The starting design is an 81-residue minibinder that lays two helices against subunit IIA of a PTS sugar transporter from an unclassified Paenibacillus.

Target sequence: MDSELVFLRQNFTTKEEVISFLGQKIYAEGLIRSTEGFIGLVLEREQAAPTAYGNLVAIPHPIIPQSNQTVWAVCTLQQPIDWGDKPVQFICLLSIERNGKEPPAKMYKHLMELVDNSDIIQQILKCETYEEFSRIIVKYKLY

Starting design: EEEEEKEERREELEEIIREVIQIAQLIQKIFKKILEEIEKELGGNKKEERKIAKIQIEMDMVIYDIIDEVLDEIEEELEKQ

The two are predicted to dock like this:
Amino acid sequence: MDSELVFLRQNFTTKEEVISFLGQKIYAEGLIRSTEGFIGLVLEREQAAPTAYGNLVAIPHPIIPQSNQTVWAVCTLQQPIDWGDKPVQFICLLSIERNGKEPPAKMYKHLMELVDNSDIIQQILKCETYEEFSRIIVKYKLY
Amino acid sequence: EEEEEKEERREELEEIIREVIQIAQLIQKIFKKILEEIEKELGGNKKEERKIAKIQIEMDMVIYDIIDEVLDEIEEELEKQ
Repeated sequence: MDSELVFLRQNFTTKEEVISFLGQKIYAEGLIRSTEGFIGLVLEREQAAPTAYGNLVAIPHPIIPQSNQTVWAVCTLQQPIDWGDKPVQFICLLSIERNGKEPPAKMYKHLMELVDNSDIIQQILKCETYEEFSRIIVKYKLY
Repeated sequence: EEEEEKEERREELEEIIREVIQIAQLIQKIFKKILEEIEKELGGNKKEERKIAKIQIEMDMVIYDIIDEVLDEIEEELEKQ
């Protein structure tokens, strides 16, 4: 997990703010070619069906693959926000490598465990530092 | 003449990509509705909600992988021309 892509206890209030913020950070790390293009494709995916999966978790992702490598960027919020059909407070923006050489099966498994375990999510939401967040990731083998 | 043919092919590619996106959006919308109906039939307890959520994530990722393959095949066909 890259510490440059983990943003804890943020104050965003809309889905669009969160997606835009995380997309800009992914671009700044050199992982996508266009911030506006990437954000647009994520919002097109959201238009089809909101990516809120319960347990306060959202997993937004572009409708088509767009990144140089498979990556996820994490944002937690101080307050839950509306994601279209369910409240969310833990957002995992996912981008899968275009023409990927490494299928992200392990990452899908980790995302499913997060959605399945509200105790882990509640621990994550209390984290104020990357070190606290990283300890939970290691404790539950979500790497 | 040659530039007009390249521009027409680029426009055609862009249209095909937009059509793929529209189909992907339709598939995602239909699948969400199906899962909502299944959740209603199952009574909506916590255990079933988690099961539905896992199925939703798994199918979202399968659709994403299929789209990547379709785009890959389209790009290969255009490189042969």

The first helix rests on target R45, A48, I63 and I64. The second crosses target Y53, H61 and M112 and reaches R98. All structures and outcomes here are computed, not measured. Every change is to the binder, and is made to and judged against the best design so far.

## Trial 1: K32->D

K32, in the first helix, packs against target A49 and forms a salt bridge with target D85. What does K32->D do to binding?

Prediction: It weakens binding, so lysine stays. Aspartate still touches A49 but loses the salt bridge, and probably suits the acidic neighbourhood poorly.

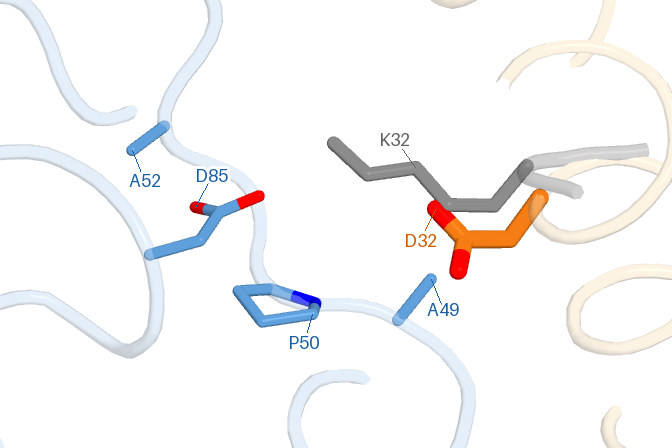
K32->D near target A49 and D85, with the old side chain gray, the new one orange and target residues blue. These views use one predicted model apiece and draw its polar contacts as dashes; the text goes by what most predictions agree on, which may be fewer bonds.

## Trial 2: I57->L

I57, in the second helix, sits against target Y53, I59, M112 and V115. Does I57->L push affinity up or down?

Prediction: Up, and the change is carried forward. Leucine trades target V115 for L111, while binder M61 gains contact with target H61. Branching farther from the backbone may fit this hydrophobic patch better.

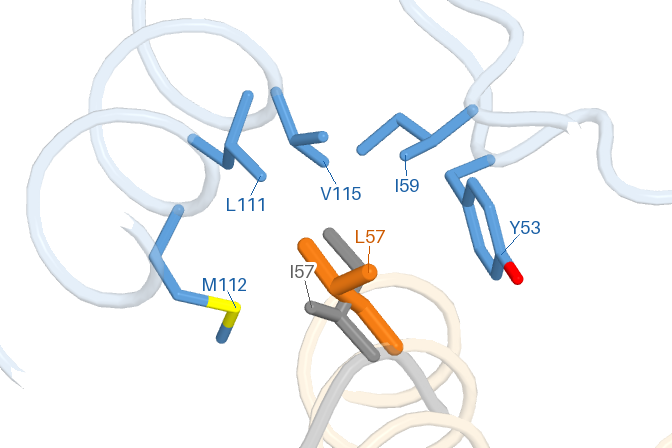
I57->L among target Y53, I59, L111, M112 and V115.

## Trial 3: E58->K

E58, in the second helix, leans on target M112. What is the binding outcome of E58->K?

Prediction: No meaningful shift, and glutamate stays. Lysine only grazes M112, suggesting that neither this contact nor the charge matters much.

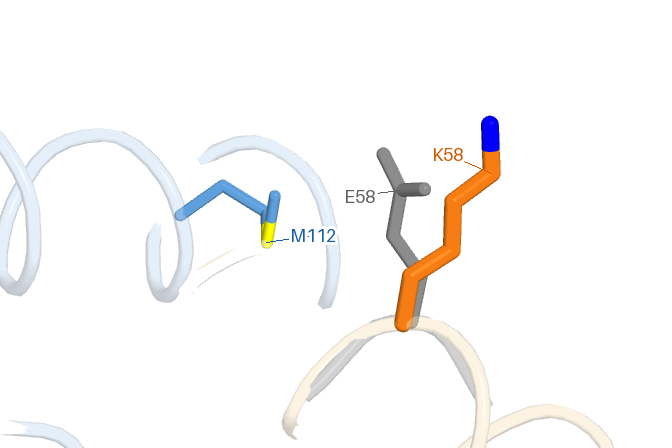
E58->K beside target M112.

## Trial 4: D68->E

D68, in the second helix, touches target P65 and hydrogen-bonds to the backbone of target N99. Would D68->E be a gain or a loss for binding?

Prediction: Neither, so it is set aside. Glutamate keeps those contacts and reaches target I96 and the G100 backbone. Its extra flexibility may offset the added contacts.

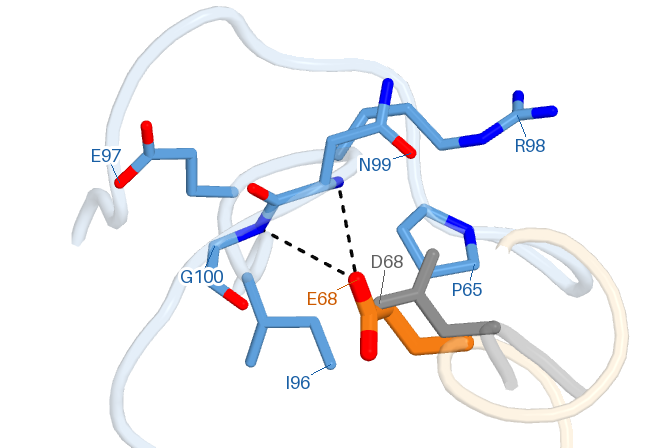
D68->E by target P65, I96, N99 and G100.

## Trial 5: I67->Y

I67, in the second helix, packs against target I64. Does I67->Y do anything to binding at all?

Prediction: Not really, and isoleucine stays. Tyrosine covers target I64, P65 and R98, but binder K32 loses its salt bridge. Gains and losses may cancel.

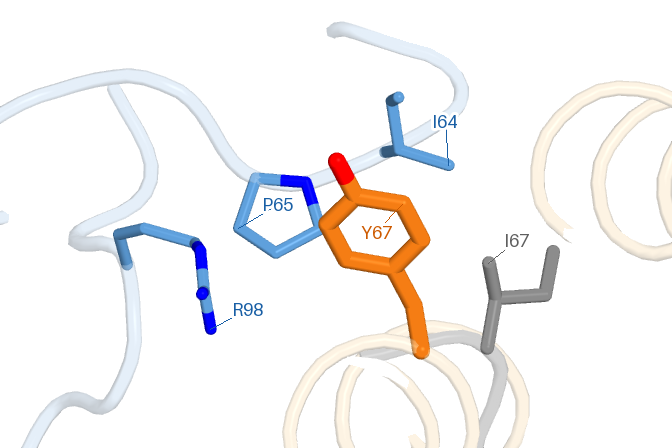
I67->Y near target I64, P65 and R98, with the old binder laid onto the new pose.

## Trial 6: D65->L

D65, in the second helix, touches target P103 and Y108, hydrogen-bonding to the latter. Could D65->L cost the binder some of its grip?

Prediction: No, the grip stays as before, and aspartate remains. Leucine meets target I96, P103 and Y108, so hydrophobic contact may make up for the lost hydrogen bond.

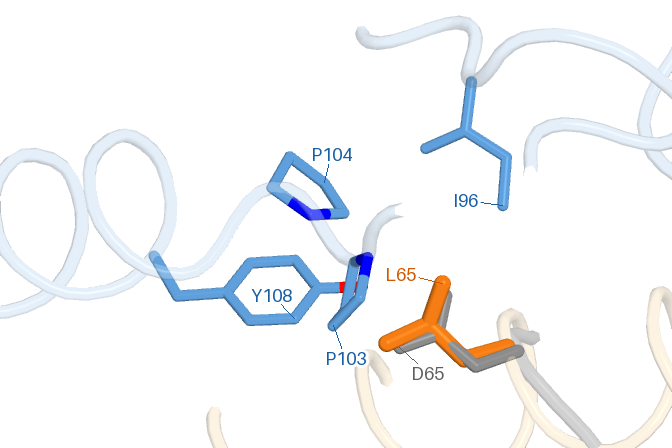
D65->L among target I96, P103 and Y108.

## Trial 7: Q25->Y

Q25, in the first helix, hydrogen-bonds to the backbone of target E44 and rests on target A48 and I63. What does Q25->Y do to binding?

Prediction: Nothing notable, and glutamine stays. Tyrosine also hydrogen-bonds to E44 and touches A48 and I63, adding target R45. It seems to do much the same job.

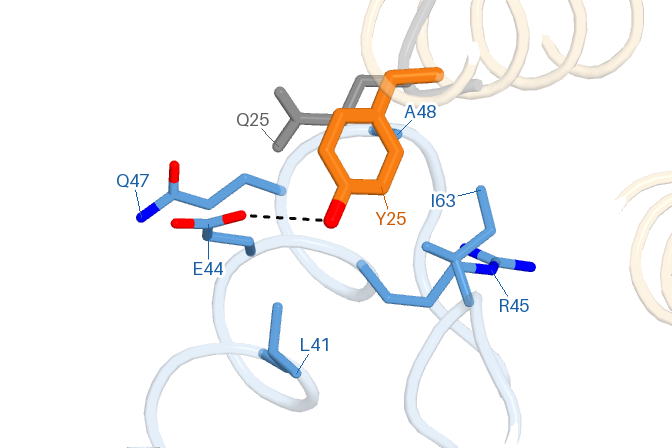
Q25->Y by target E44, R45, A48 and I63.

## Trial 8: I67->S

Binder I67 still lies against target I64. Does I67->S move affinity up or down?

Prediction: Down, so isoleucine stays. Serine only brushes target I63 and I64. Since tyrosine is tolerated, the position probably needs enough nonpolar bulk to cover I64.

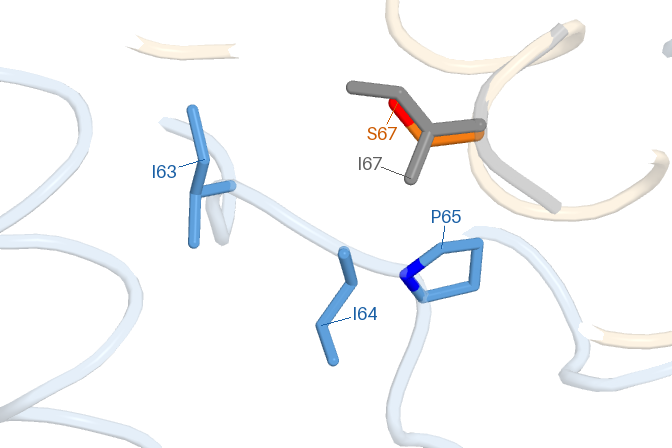
I67->S near target I63, I64 and P65.

## Trial 9: Q28->F

Q28, in the first helix, lies along target R45 and hydrogen-bonds to it. What is the binding outcome of Q28->F?

Prediction: An improvement, and it is carried forward. Phenylalanine gives up the hydrogen bond but packs against both R45 and target I63. Aromatic rings sit well against arginine and isoleucine, which likely outweighs the loss.

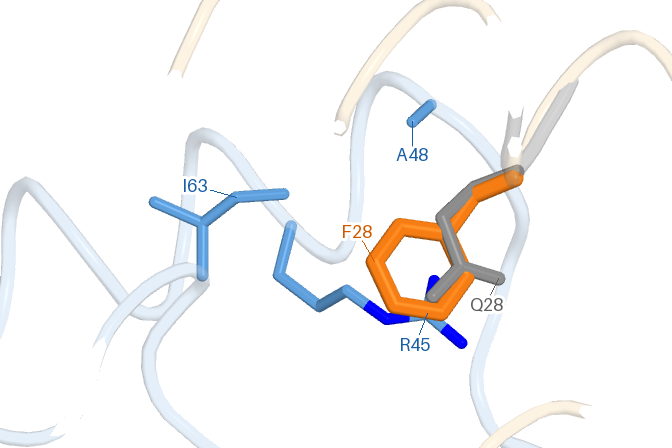
Q28->F by target R45, A48 and I63.

## Trial 10: A24->R

A24, in the first helix, sits against target I63. Would A24->R be a gain or a loss for binding?

Prediction: A large loss, so alanine stays. Arginine hydrogen-bonds to the I63 backbone but brings its positive charge near target R45. Binder F28 loses contact with I63, and binder K32 loses its salt bridge. Crowding and repulsion are the likely causes.

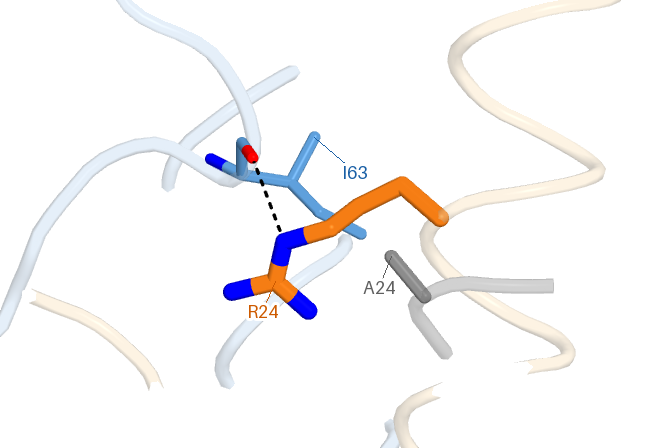
A24->R against target I63.

## Trial 11: Y64->L

Binder Y64, in the second helix, touches target H61, I64, P65 and I96. Does Y64->L do anything to binding at all?

Prediction: Yes, it strengthens it, and leucine is carried forward. Leucine keeps only H61, so its own contacts do not explain the gain. However, binder I67 regains contact with target I64, and binder D68 forms a salt bridge with target R98. A smaller side chain may let the helix settle better.

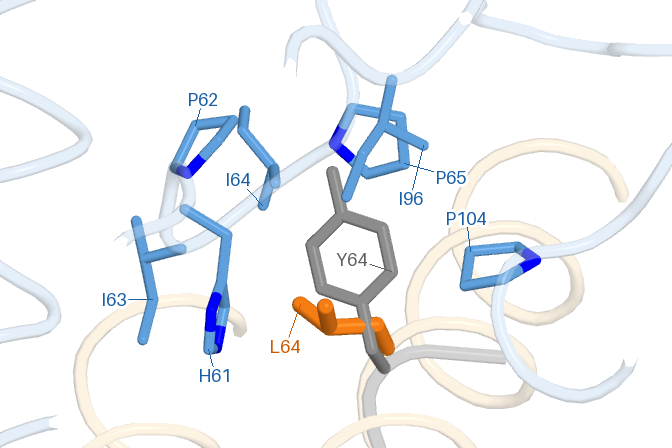
Y64->L among target H61, I64, P65 and I96.

## Trial 12: D72->N

D72, late in the second helix, only skims target R98 and N99. Could D72->N loosen the binder's grip?

Prediction: No, the grip holds, and aspartate stays. Asparagine touches N99 and hydrogen-bonds to it, but at the rim, water probably offers an equally good partner.

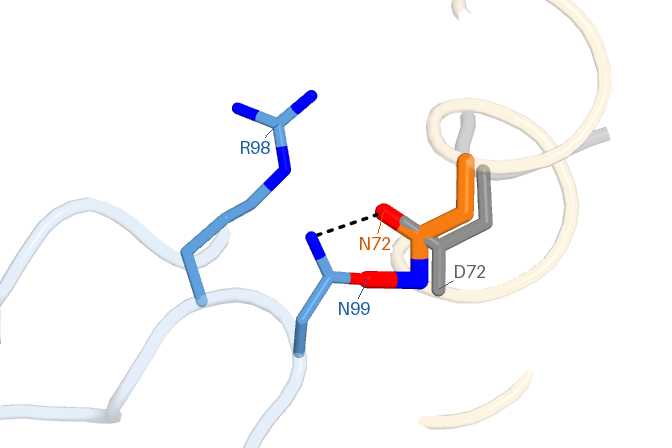
D72->N near target R98 and N99.

## Trial 13: M59->S

M59, in the second helix, has no consistent contact with the target. What does M59->S do to binding?

Prediction: Binding holds steady, and methionine stays. Serine makes no lasting contact either, which likely explains the result.

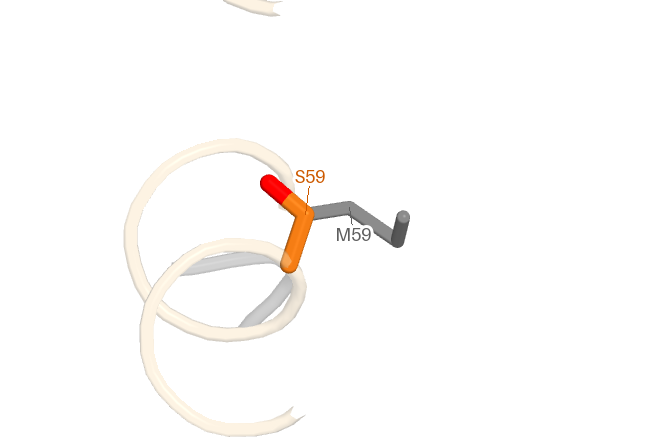
M59->S, with no target residue close enough to draw.

## Trial 14: R10->E

R10, early in the first helix, lies away from the target. Does R10->E push affinity up or down?

Prediction: Neither direction, it seems, so arginine remains. Glutamate is also out of contact, probably too distant for the reversed charge to matter.

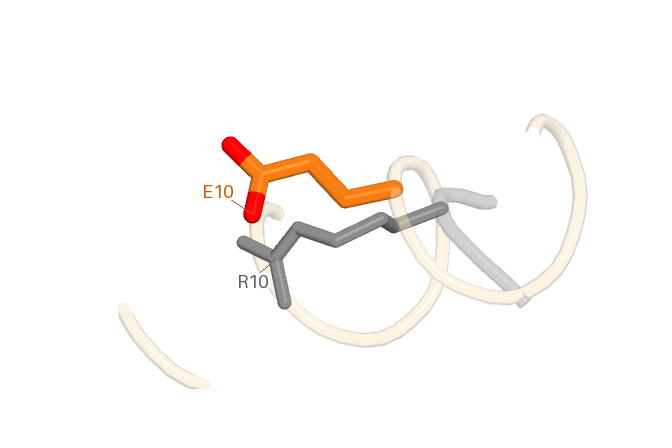
R10->E, with no target residue near enough to show.

## Trial 15: Q25->R

Binder Q25 still meets target A48, I63 and the E44 backbone. What is the binding outcome of Q25->R?

Prediction: No meaningful shift, and glutamine stays. Arginine forms a salt bridge with E44 and keeps I63 but loses A48. As with tyrosine, one polar link seems to substitute for another.

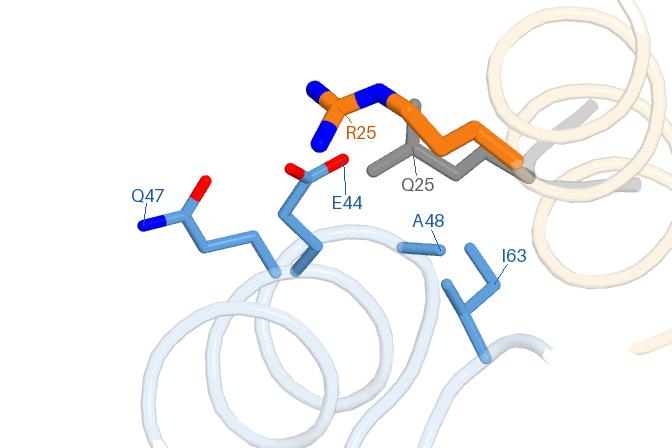
Q25->R by target E44, A48 and I63.

## Trial 16: D72->S

Binder D72 remains at the fringe of target R98 and N99. Would D72->S be a gain or a loss for binding?

Prediction: Neither, so it is set aside. Serine, like asparagine, hydrogen-bonds to N99, again suggesting that this bond is worth little.

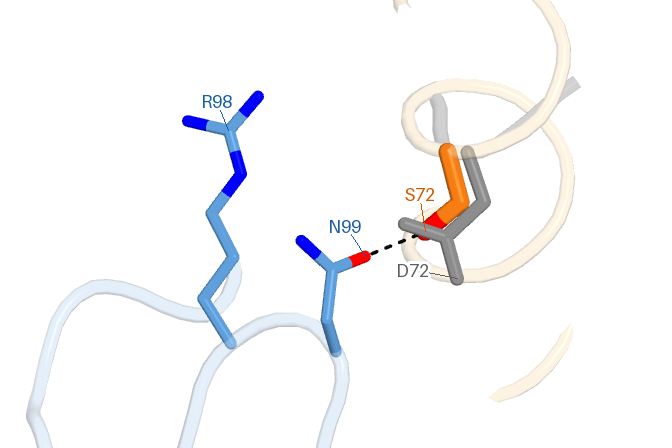
D72->S near target R98 and N99.

## Trial 17: E39->Q

E39, late in the first helix, just brushes target K86. Does E39->Q do anything to binding at all?

Prediction: Not really, and glutamate stays. Glutamine makes no lasting contact, so the opposite charges were probably too loosely paired to help.

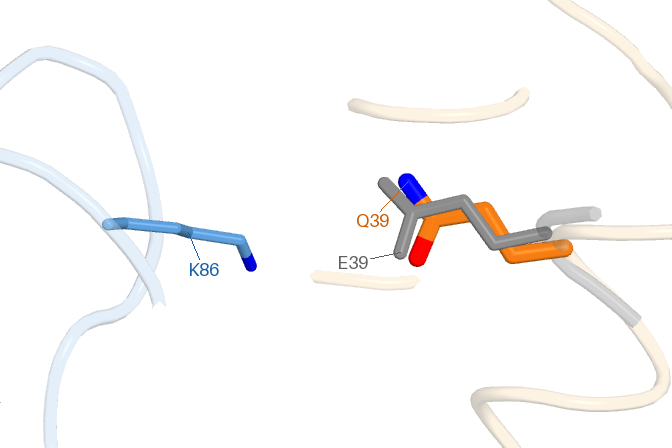
E39->Q near target K86.

## Trial 18: D68->L

Binder D68 now touches target P65 and holds target R98 through a salt bridge and a backbone hydrogen bond. Could D68->L cost the binder some of its grip?

Prediction: No, the grip stays as before, and aspartate remains. Leucine packs against target P65, R98 and P104, so nonpolar contact apparently replaces the polar links.

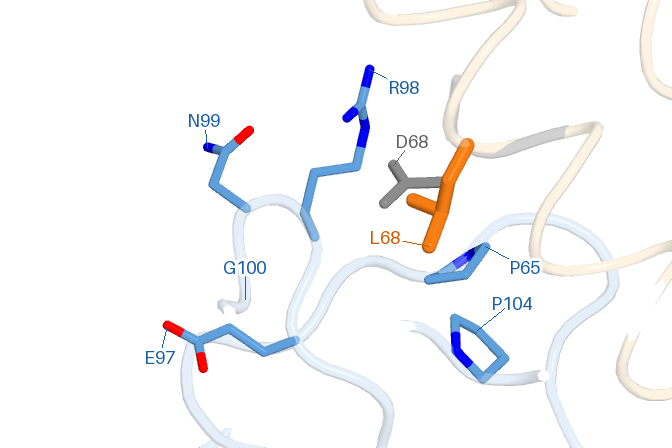
D68->L among target P65, R98 and P104.

## Trial 19: E39->A

Binder E39 still has only a glancing contact with target K86. What does E39->A do to binding?

Prediction: Nothing notable, so it is not kept. Alanine has no steady target contact, though binder K32 gains a hydrogen bond to the target P50 backbone. As with glutamine, the charge appears dispensable.

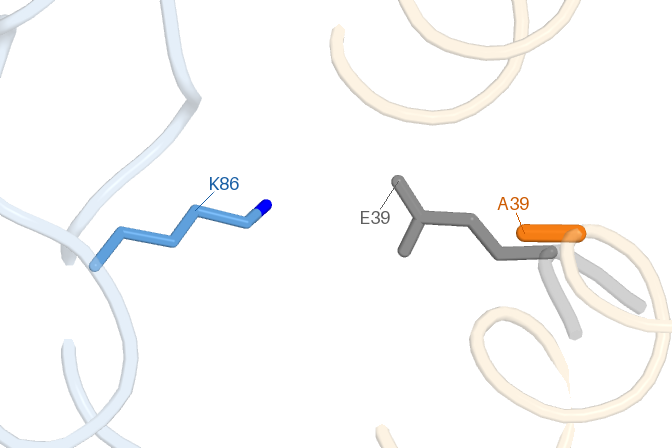
E39->A near target K86.

## The final design

The best design overall carries Q28->F/I57->L/Y64->L. It is predicted to bind far better than the start, and its interface is modelled with confidence.

Final sequence: EEEEEKEERREELEEIIREVIQIAQLIFKIFKKILEEIEKELGGNKKEERKIAKIQLEMDMVILDIIDEVLDEIEEELEKQ

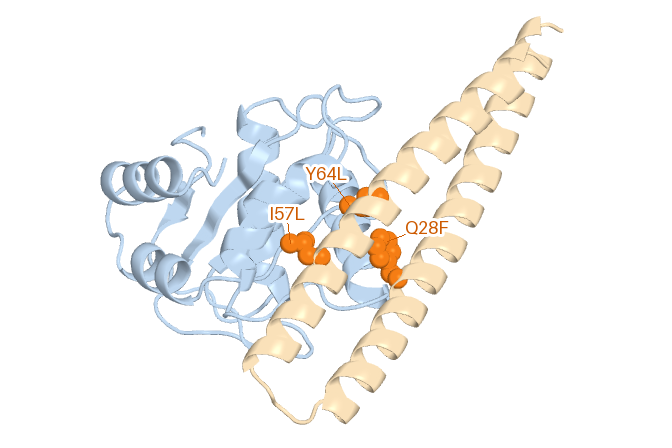
The whole final complex, with the target pale blue, the binder pale orange and the side chains that differ from the start as orange spheres.

## What this target wants

The predictions favor well-fitted hydrophobic side chains at the centre of the interface. On the binder, that means phenylalanine at 28 against target R45 and I63, leucine at 57 in the patch around target Y53 and M112, and leucine rather than tyrosine at 64 by target H61. They also favor nonpolar bulk at 67 over target I64, little alanine at 24 against target I63, and lysine at 32 near target D85.

Binder D60 pairs with target R45, and binder M61 sits on target H61, L94 and Y108, though neither is tested. Binder positions 10, 25, 39, 58, 59, 65, 68 and 72 tolerate the changes tried, and new polar links there bring no predicted gain. The modelled outcomes argue against aspartate at 32, serine at 67 and, most strongly, arginine at 24.